The target is the WLM domain-containing protein from Triticinae, and the binder is a 69-residue minibinder.

Target sequence: MEVGDLHKVWEIRALKRKPEEPAARALLNRVAKQVQPIMRRRKWRVKVLSEFSPKNPRLLGLNVNRGVEVKLRLRRDGRDLDFIPYEEVLDTMLHELAHNARGPHDAQFYKLWDELRKTELIL

Starting binder sequence: MKNDEILEAIAEKEGLSLSQPDAVAYLAEIFIEEGGTAEQAYEGLKIALENNGYEEAAKEALEMVKELQ

The predicted pose of the binder on its target:
């Protein structure tokens, strides 16, 4: 493992039982590539970036053990062929990356998330 | 084992931080999938979060757990 390679997404995993797995993998790969510069600058790592499909429709993403795994919803709830627009998935990824630094949704968390958005999303 | 202790054990096993509202909500989902009720998850999480000093930070998560009922 080379210096600098640690601060990236190491592996992606899409749900194998869902239709259009290659599209889900492509979406995860695109997100992983786009956030790599921020992760490198902030020295964040994500060992596994994975798709999940939680039953609670309000759960869009989750950060496990500060970057051991980040989980993203890629499909609209109940509609496995209806992928969430890229920019929304990216915003969820930025939200979960901010949890590498801040656990609670406090003022410092929202400030960090806003900074990431300004870097990666044209808002 | 009491429900709050079961939830804490699941959280440790799954790497879910009780300080993150989304993790608390997902923890409740796992507990229910393993045979618990939504009411048991809510009351157990309320105790676990209070015992760990997170009840104020987790108000959002407890509302999400309540909606599972």
């Amino acid at each position: 493992m080379e210096v600098g390679d640690l601060h990236k997404v190491w592996e992606i995993r899409a749900l194998k039982r869902k239709p259009e797995e290659p599209a889900a993998r492509a979406l995860l790969n695109r997100v992983a590539k786009q956030v790599q510069p921020i992760m490198r600058r902030r020295k964040w790592r994500v060992k596994v970036l994975s798709e999940f499909s939680p039953k609670n429709p309000r759960l869009l993403g989750l950060n496990v053990n500060r970057g051991v795994e980040v989980k993203l919803r890629l499909r609209r709830d109940g509609r496995d062929l209806d992928f969430i627009p890229y920019e929304e998935v990216l915003d969820t990824m930025l939200h979960e990356l901010a949890h590498n630094a801040r656990g609670p949704h406090d003022a410092q968390f929202y400030k960090l998330w806003d900074e990431l958005r300004k870097t990666e999303l044209i808002l | 084992m009491k429900n709050d202790e079961i939830l804490e054990a699941i959280a440790e096993k799954e790497g879910l931080s009780l300080s993150q509202p989304d993790a608390v909500a997902y923890l409740a989902e796992i507990f229910i999938e393993e045979g618990g009720t939504a009411e048991q998850a809510y009351e157990g999480l309320k105790i676990a979060l209070e015992n760990n000093g997170y009840e104020e930070a987790a108000k959002e998560a407890l509302e999400m757990v309540k909606e599972l009922q």

Every structure and every outcome described here is a computational prediction; no binding has been measured.

The first variant makes two changes to the starting design, which serves as the first reference: D22M and A23F, neighbours on the binder's helix 2. It underperforms the reference in silico. In the reference, D22 rests against the target's L59 with its negative charge close to that of the target's E96, while A23 only grazes L62. With both changes in place, the model no longer settles on a confident placement, so there are no new contacts to read. Both side chains become larger and more hydrophobic, and the pair cannot say which one does the harm. The starting design remains the reference.

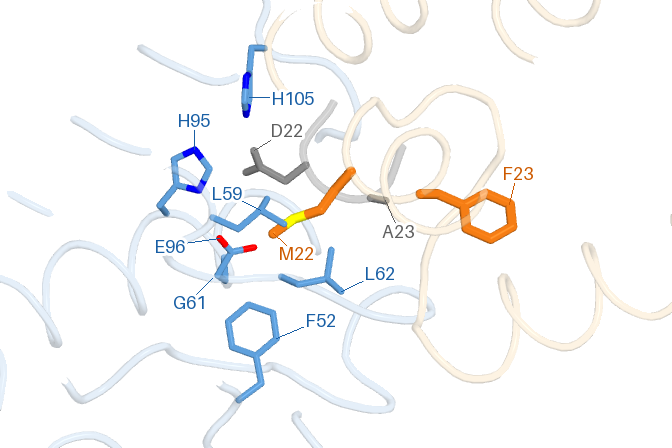
D22M and A23F, with the variant laid onto the reference pose: old side chains gray, new ones orange, and target residues including L59, L62, E96 and H105 blue. Dashes in these pictures mark polar contacts in a single prediction; only those that persist from model to model count as bonds in the text.

The next variant makes a single change at the same helix 2 position, D22L. Computed binding goes down. Leucine removes the negative charge that sits near the target's E96, which might look like a benefit, yet the predicted complex again loses its confident placement. A likely reason is that a purely hydrophobic side chain suits this patch poorly, since polar H95, E96 and H105 lie around it alongside L59 and L62. The reference is unchanged.

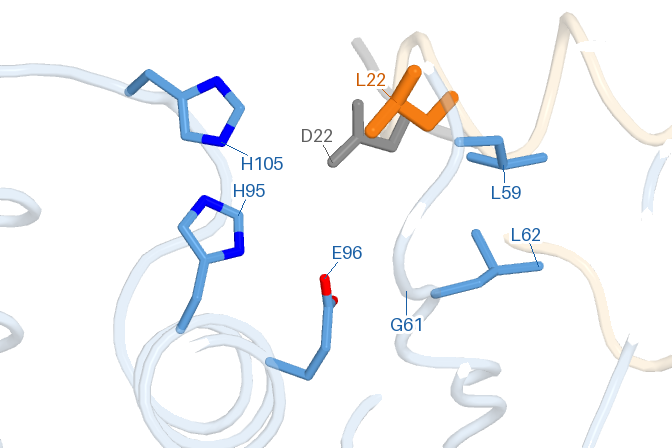
D22L, with target residues L59, G61, L62, H95, E96 and H105.

D22E keeps the negative charge at this position and lengthens the side chain. Predicted affinity rises by a large margin. The shorter D22 reaches only L59, whereas E22 is modelled against both L59 and L62 and hydrogen-bonds to three target histidines, H95, H99 and H105. It still lies close to the like charge of E96, and Q20 loses its contact with G103. The extra length probably lets the acid reach polar partners that aspartate does not. D22E is carried forward, and the reference now has E22.

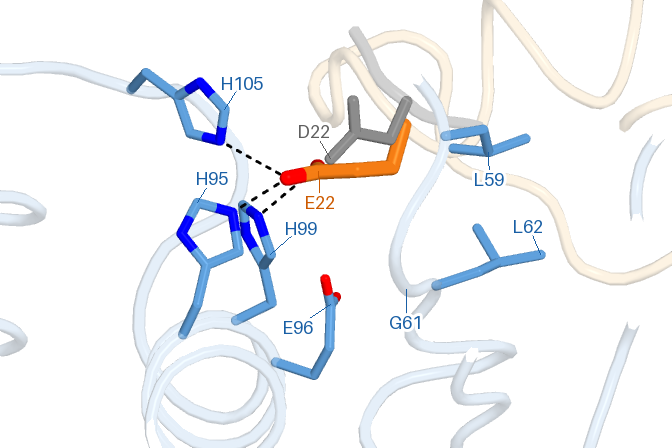
D22E, with target residues L59, G61, L62, H95, E96, H99 and H105.

Two glutamates are then cut back to alanine together: E14A on helix 1 and E63A on helix 4. The variant is predicted to destabilize the complex strongly. Little at the interface prepares a reader for this, because E14 only brushes the target's V64 and E63 has no steady target contact. The variant has no confidently predicted pose, and the contacts don't explain why. Nor can the loss be assigned to one change rather than the other. The reference stays as it was.

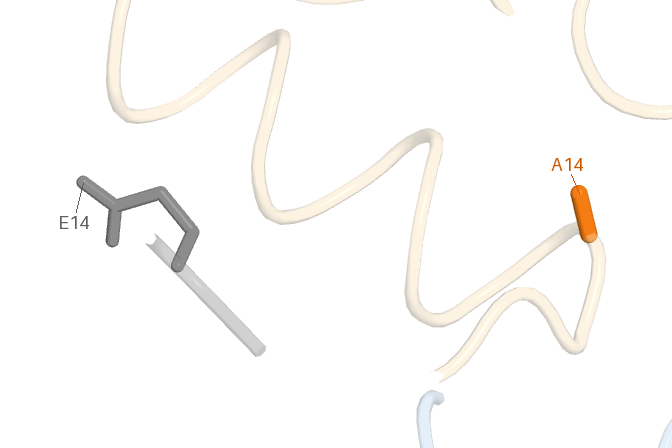
E14A, with the variant laid onto the reference pose; no target residue is close enough to be drawn.

A57F swaps a small side chain on helix 4 for a large aromatic one. Computed binding is about level with the reference. A57 makes only slight contact with the target's P104, and F57 turns this into firmer packing against the same proline. The added hydrophobic contact is plausible chemistry, but by itself it brings no clear predicted gain here. The change is not kept.

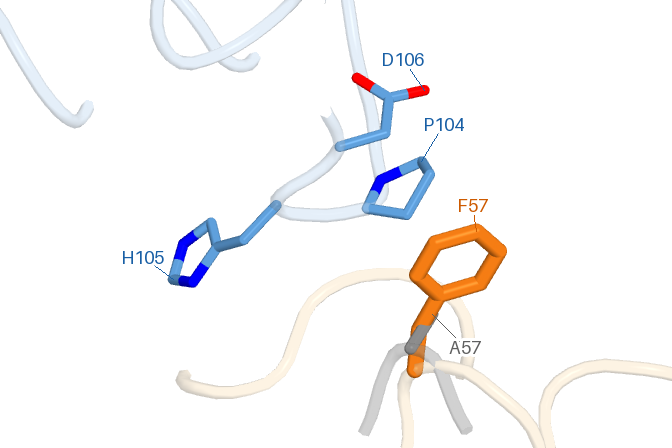
A57F, with target residues P104, H105 and D106.

Q20Y replaces an amide with a bulkier phenol in the loop just before helix 2. The variant underperforms in silico, and by a wide margin. In the reference, the side chain of Q20 hydrogen-bonds to the backbone of the target's N63 and also sits against H99. With tyrosine, the model offers no dependable placement in which either contact could be checked. The larger aromatic ring probably cannot take over the amide's place in this spot. Q20 stays in the reference.

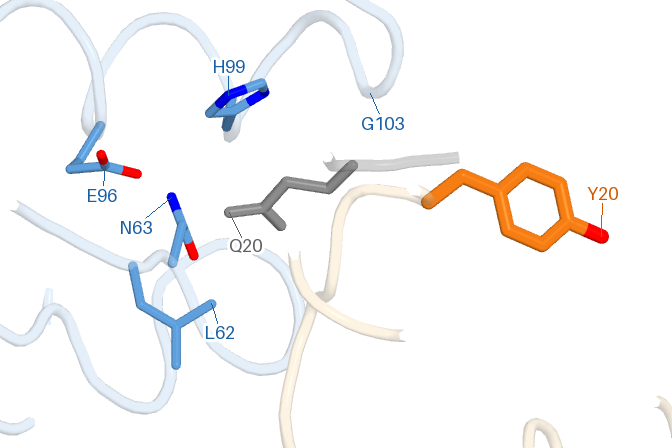
Q20Y, with the variant laid onto the reference pose, and target residues L62, N63, E96, H99 and G103.

One residue earlier in the same loop, S19T adds a single methyl group. Predicted affinity is essentially unchanged. S19 lightly touches the target's G103 and P104, and T19 settles more firmly against G103. The two side chains are close in size and both carry a hydroxyl, which fits the flat result. The reference keeps S19.

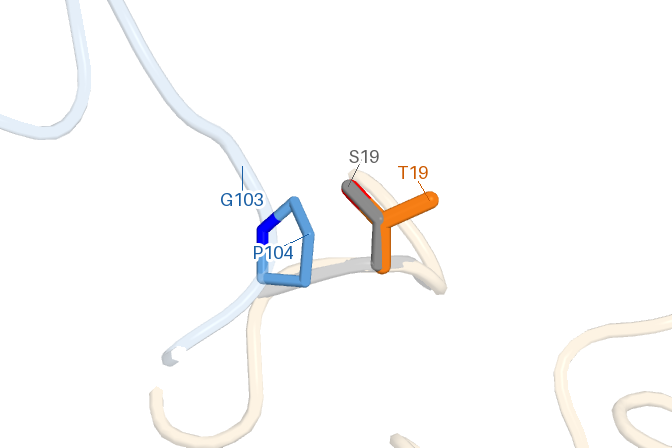
S19T, with target residues G103 and P104.

E29N shortens a helix 2 side chain and removes its charge. Computed binding falls. E29 packs against the target's P54 and K55, and its side chain hydrogen-bonds to the backbone of K55 and N56. N29 keeps only faint contact with P54 and K55 and loses those hydrogen bonds. Elsewhere on the helix, E22 no longer packs against L62, nor Y26 against P54. Asparagine is probably too short to hold this part of the loop. E29 remains in the reference.

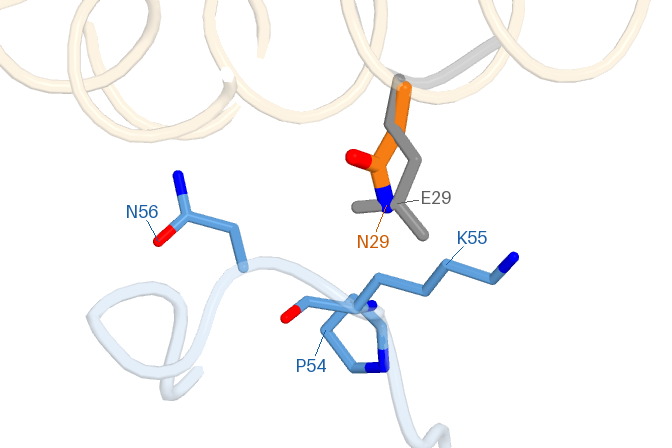
E29N, with target residues P54, K55 and N56.

P21S replaces the proline at the start of helix 2 with a small polar residue. This variant is predicted to destabilize the complex, and the drop is large. P21 rests against the target's H105. After the change, the model has no confident arrangement of the two chains. Serine offers less nonpolar surface to the histidine, which may be part of the reason. The reference retains P21.

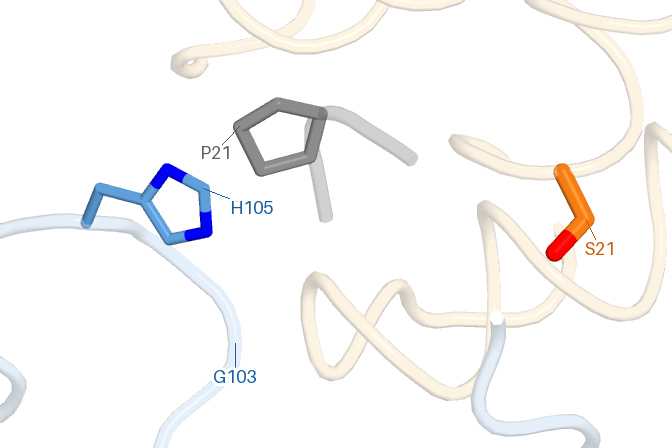
P21S, with the variant laid onto the reference pose, and target residues G103 and H105.

Q69M alters the last residue of the binder, in the loop after helix 4. The variant outperforms the reference in silico by a large margin. Neither Q69 nor M69 has a steady contact with the target, so the differences appear next door. The backbone of M64 gains a hydrogen bond to the target's N56, E67 packs against N56, and L68 packs against K55, while E67 gives up its salt bridge with R58. These shifts accompany the gain, but they don't show how residue 69 brings it about. Q69M is carried forward, so the reference now has E22 and M69.

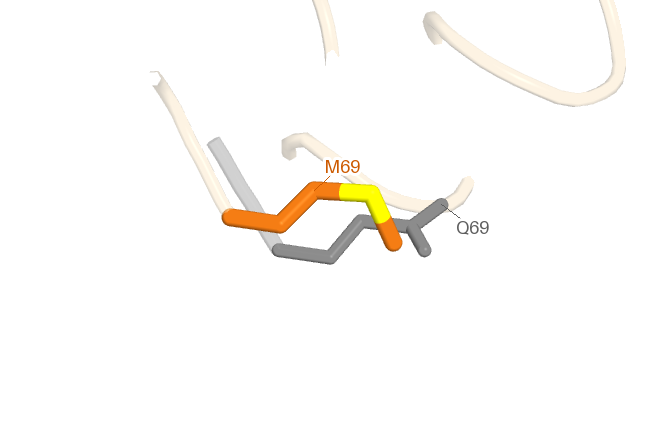
Q69M; no target residue is close enough to be drawn.

The next variant pairs E29Q on helix 2 with E60L on helix 4. Its predicted affinity falls sharply. Q29 keeps a side-chain hydrogen bond to the backbone of the target's K55 but loses the one to N56, along with the packing on P54 and K55. E60 hydrogen-bonds to H105 and packs against it; L60 has no steady contact. E67 regains its salt bridge with R58, yet the total is still much worse. Leucine cannot replace glutamate's polar link to the histidine, but the two changes come together and their shares cannot be separated. Neither is kept.

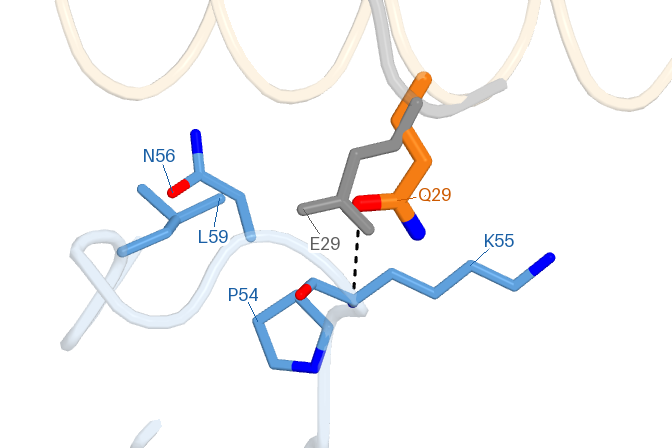
E29Q, with target residues P54, K55, N56 and L59.

L68I exchanges one hydrophobic side chain for another of the same size near the end of helix 4. Computed binding goes down. L68 packs against the target's K55 and N56, while I68 keeps only N56. As hydrophobicity hardly changes, the different branching of isoleucine may be what suits this spot less well. L68 stays in the reference.

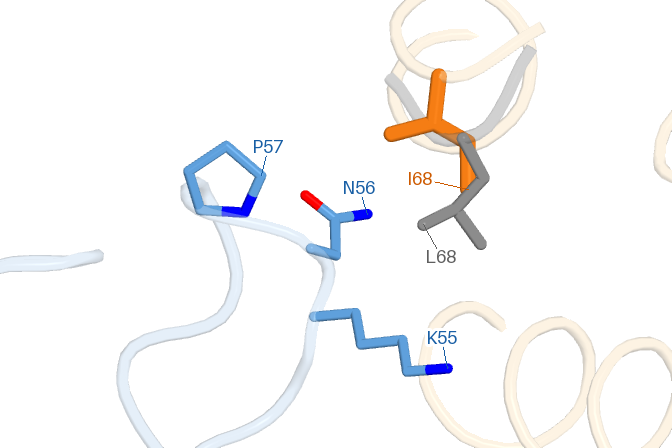
L68I, with target residues K55, N56 and P57.

E22L returns to position 22 and replaces the glutamate now in the reference with leucine. The variant is predicted to destabilize the complex severely. E22 packs against L59, G61 and L62 and hydrogen-bonds to H95, H99 and H105, despite lying near E96. With L22, the confident pose disappears. Leucine could still offer hydrophobic contact, but it cannot form the hydrogen bonds, and that is the likeliest cost. The reference keeps E22.

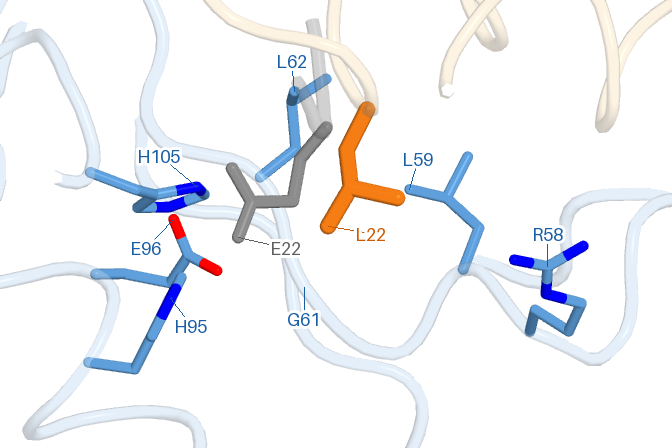
E22L, with target residues R58, L59, G61, L62, H95, E96 and H105.

Two helix 4 residues change together in the next variant, E60A and M64Q. It falls far short of the reference in silico. A60 loses both the hydrogen bond to the target's H105 and the packing against it. Q64 still hydrogen-bonds to N56 and packs against R58, but its contact with L59 is gone. A salt bridge between E67 and R58 returns without rescuing the prediction. Losing polar contact at one position and hydrophobic contact at the other could both matter, and this pair cannot rank them. The reference is unchanged.

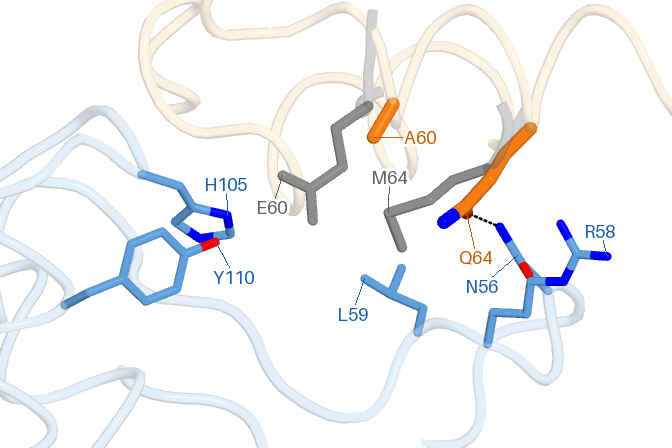
M64Q and E60A, with target residues N56, R58, L59, H105 and Y110.

E67Q removes a negative charge from helix 4 while nearly preserving the side chain's size. Predicted affinity stays about the same. Both E67 and Q67 pack against the target's N56 and R58. In this reference E67 forms no salt bridge with R58, so its charge probably contributes little. The reference keeps E67.

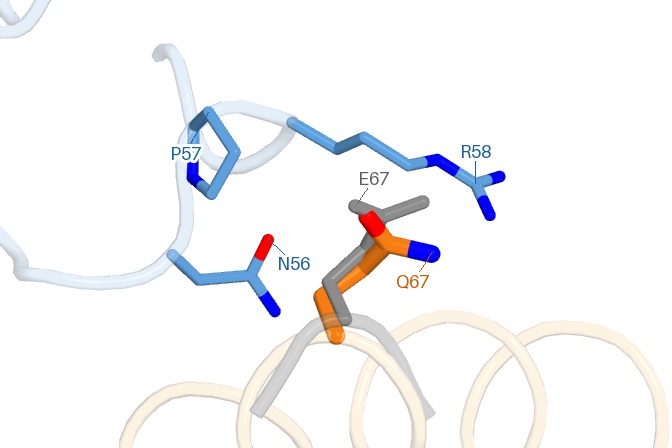
E67Q, with target residues N56, P57 and R58.

The last variant combines S17D, in the loop before helix 2, with A57F on helix 4. Computed binding goes up, by a clear but not dramatic step. D17 makes only slight contact with the target's G103. F57 packs against P104 and D106, where A57 has no steady contact in this reference; S19 also gains packing on P104, and L68 loses K55. The new aromatic contact is a plausible contributor, but A57F alone is roughly neutral in the earlier reference, so the credit cannot be given to either change. Both are carried forward.

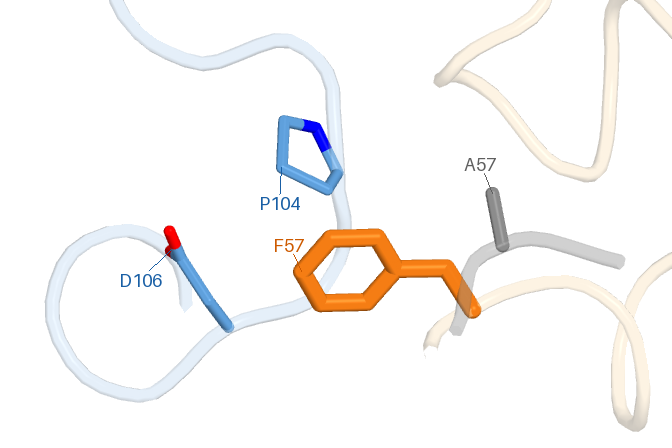
A57F, with target residues P104 and D106.

This last variant is the best design overall. It differs from the starting design by S17D, D22E, A57F and Q69M, and its predicted binding is far stronger.

Final binder sequence: MKNDEILEAIAEKEGLDLSQPEAVAYLAEIFIEEGGTAEQAYEGLKIALENNGYEEFAKEALEMVKELM

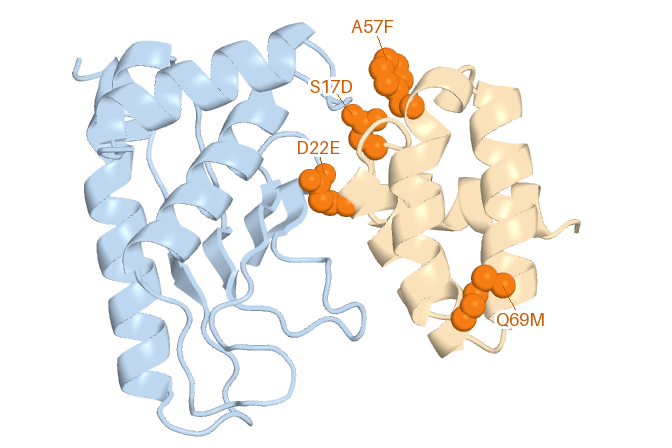
The whole final complex, with the target pale blue, the binder pale orange, and the side chains that differ from the start shown as orange spheres.

The predictions favor a binder that meets this target's polar and hydrophobic features side by side. Position 22 is the clearest case: it wants an acid long enough to reach H95, H99 and H105, and leucine fails there in both references tried. Nearby, Q20 and P21 are best left alone, as the single changes to tyrosine and serine are both predicted to be very costly. Position 29 favors glutamate, which holds the K55 and N56 backbone; asparagine is worse, while glutamine is tested only alongside another change.

On helix 4, leucine is preferred to isoleucine at 68, although its K55 contact is not essential, since the final design lacks it. E60 and M64 appear worth keeping, for H105 and for L59 and R58, but their evidence comes from paired changes. Position 67 tolerates loss of charge, and position 19 accepts serine or threonine. An aromatic at 57 can cover P104, with a benefit that remains uncertain. Finally, positions without direct contact still deserve attention: Q69M is predicted to help greatly, and losing E14 and E63 together to hurt greatly, for reasons the contacts do not reveal.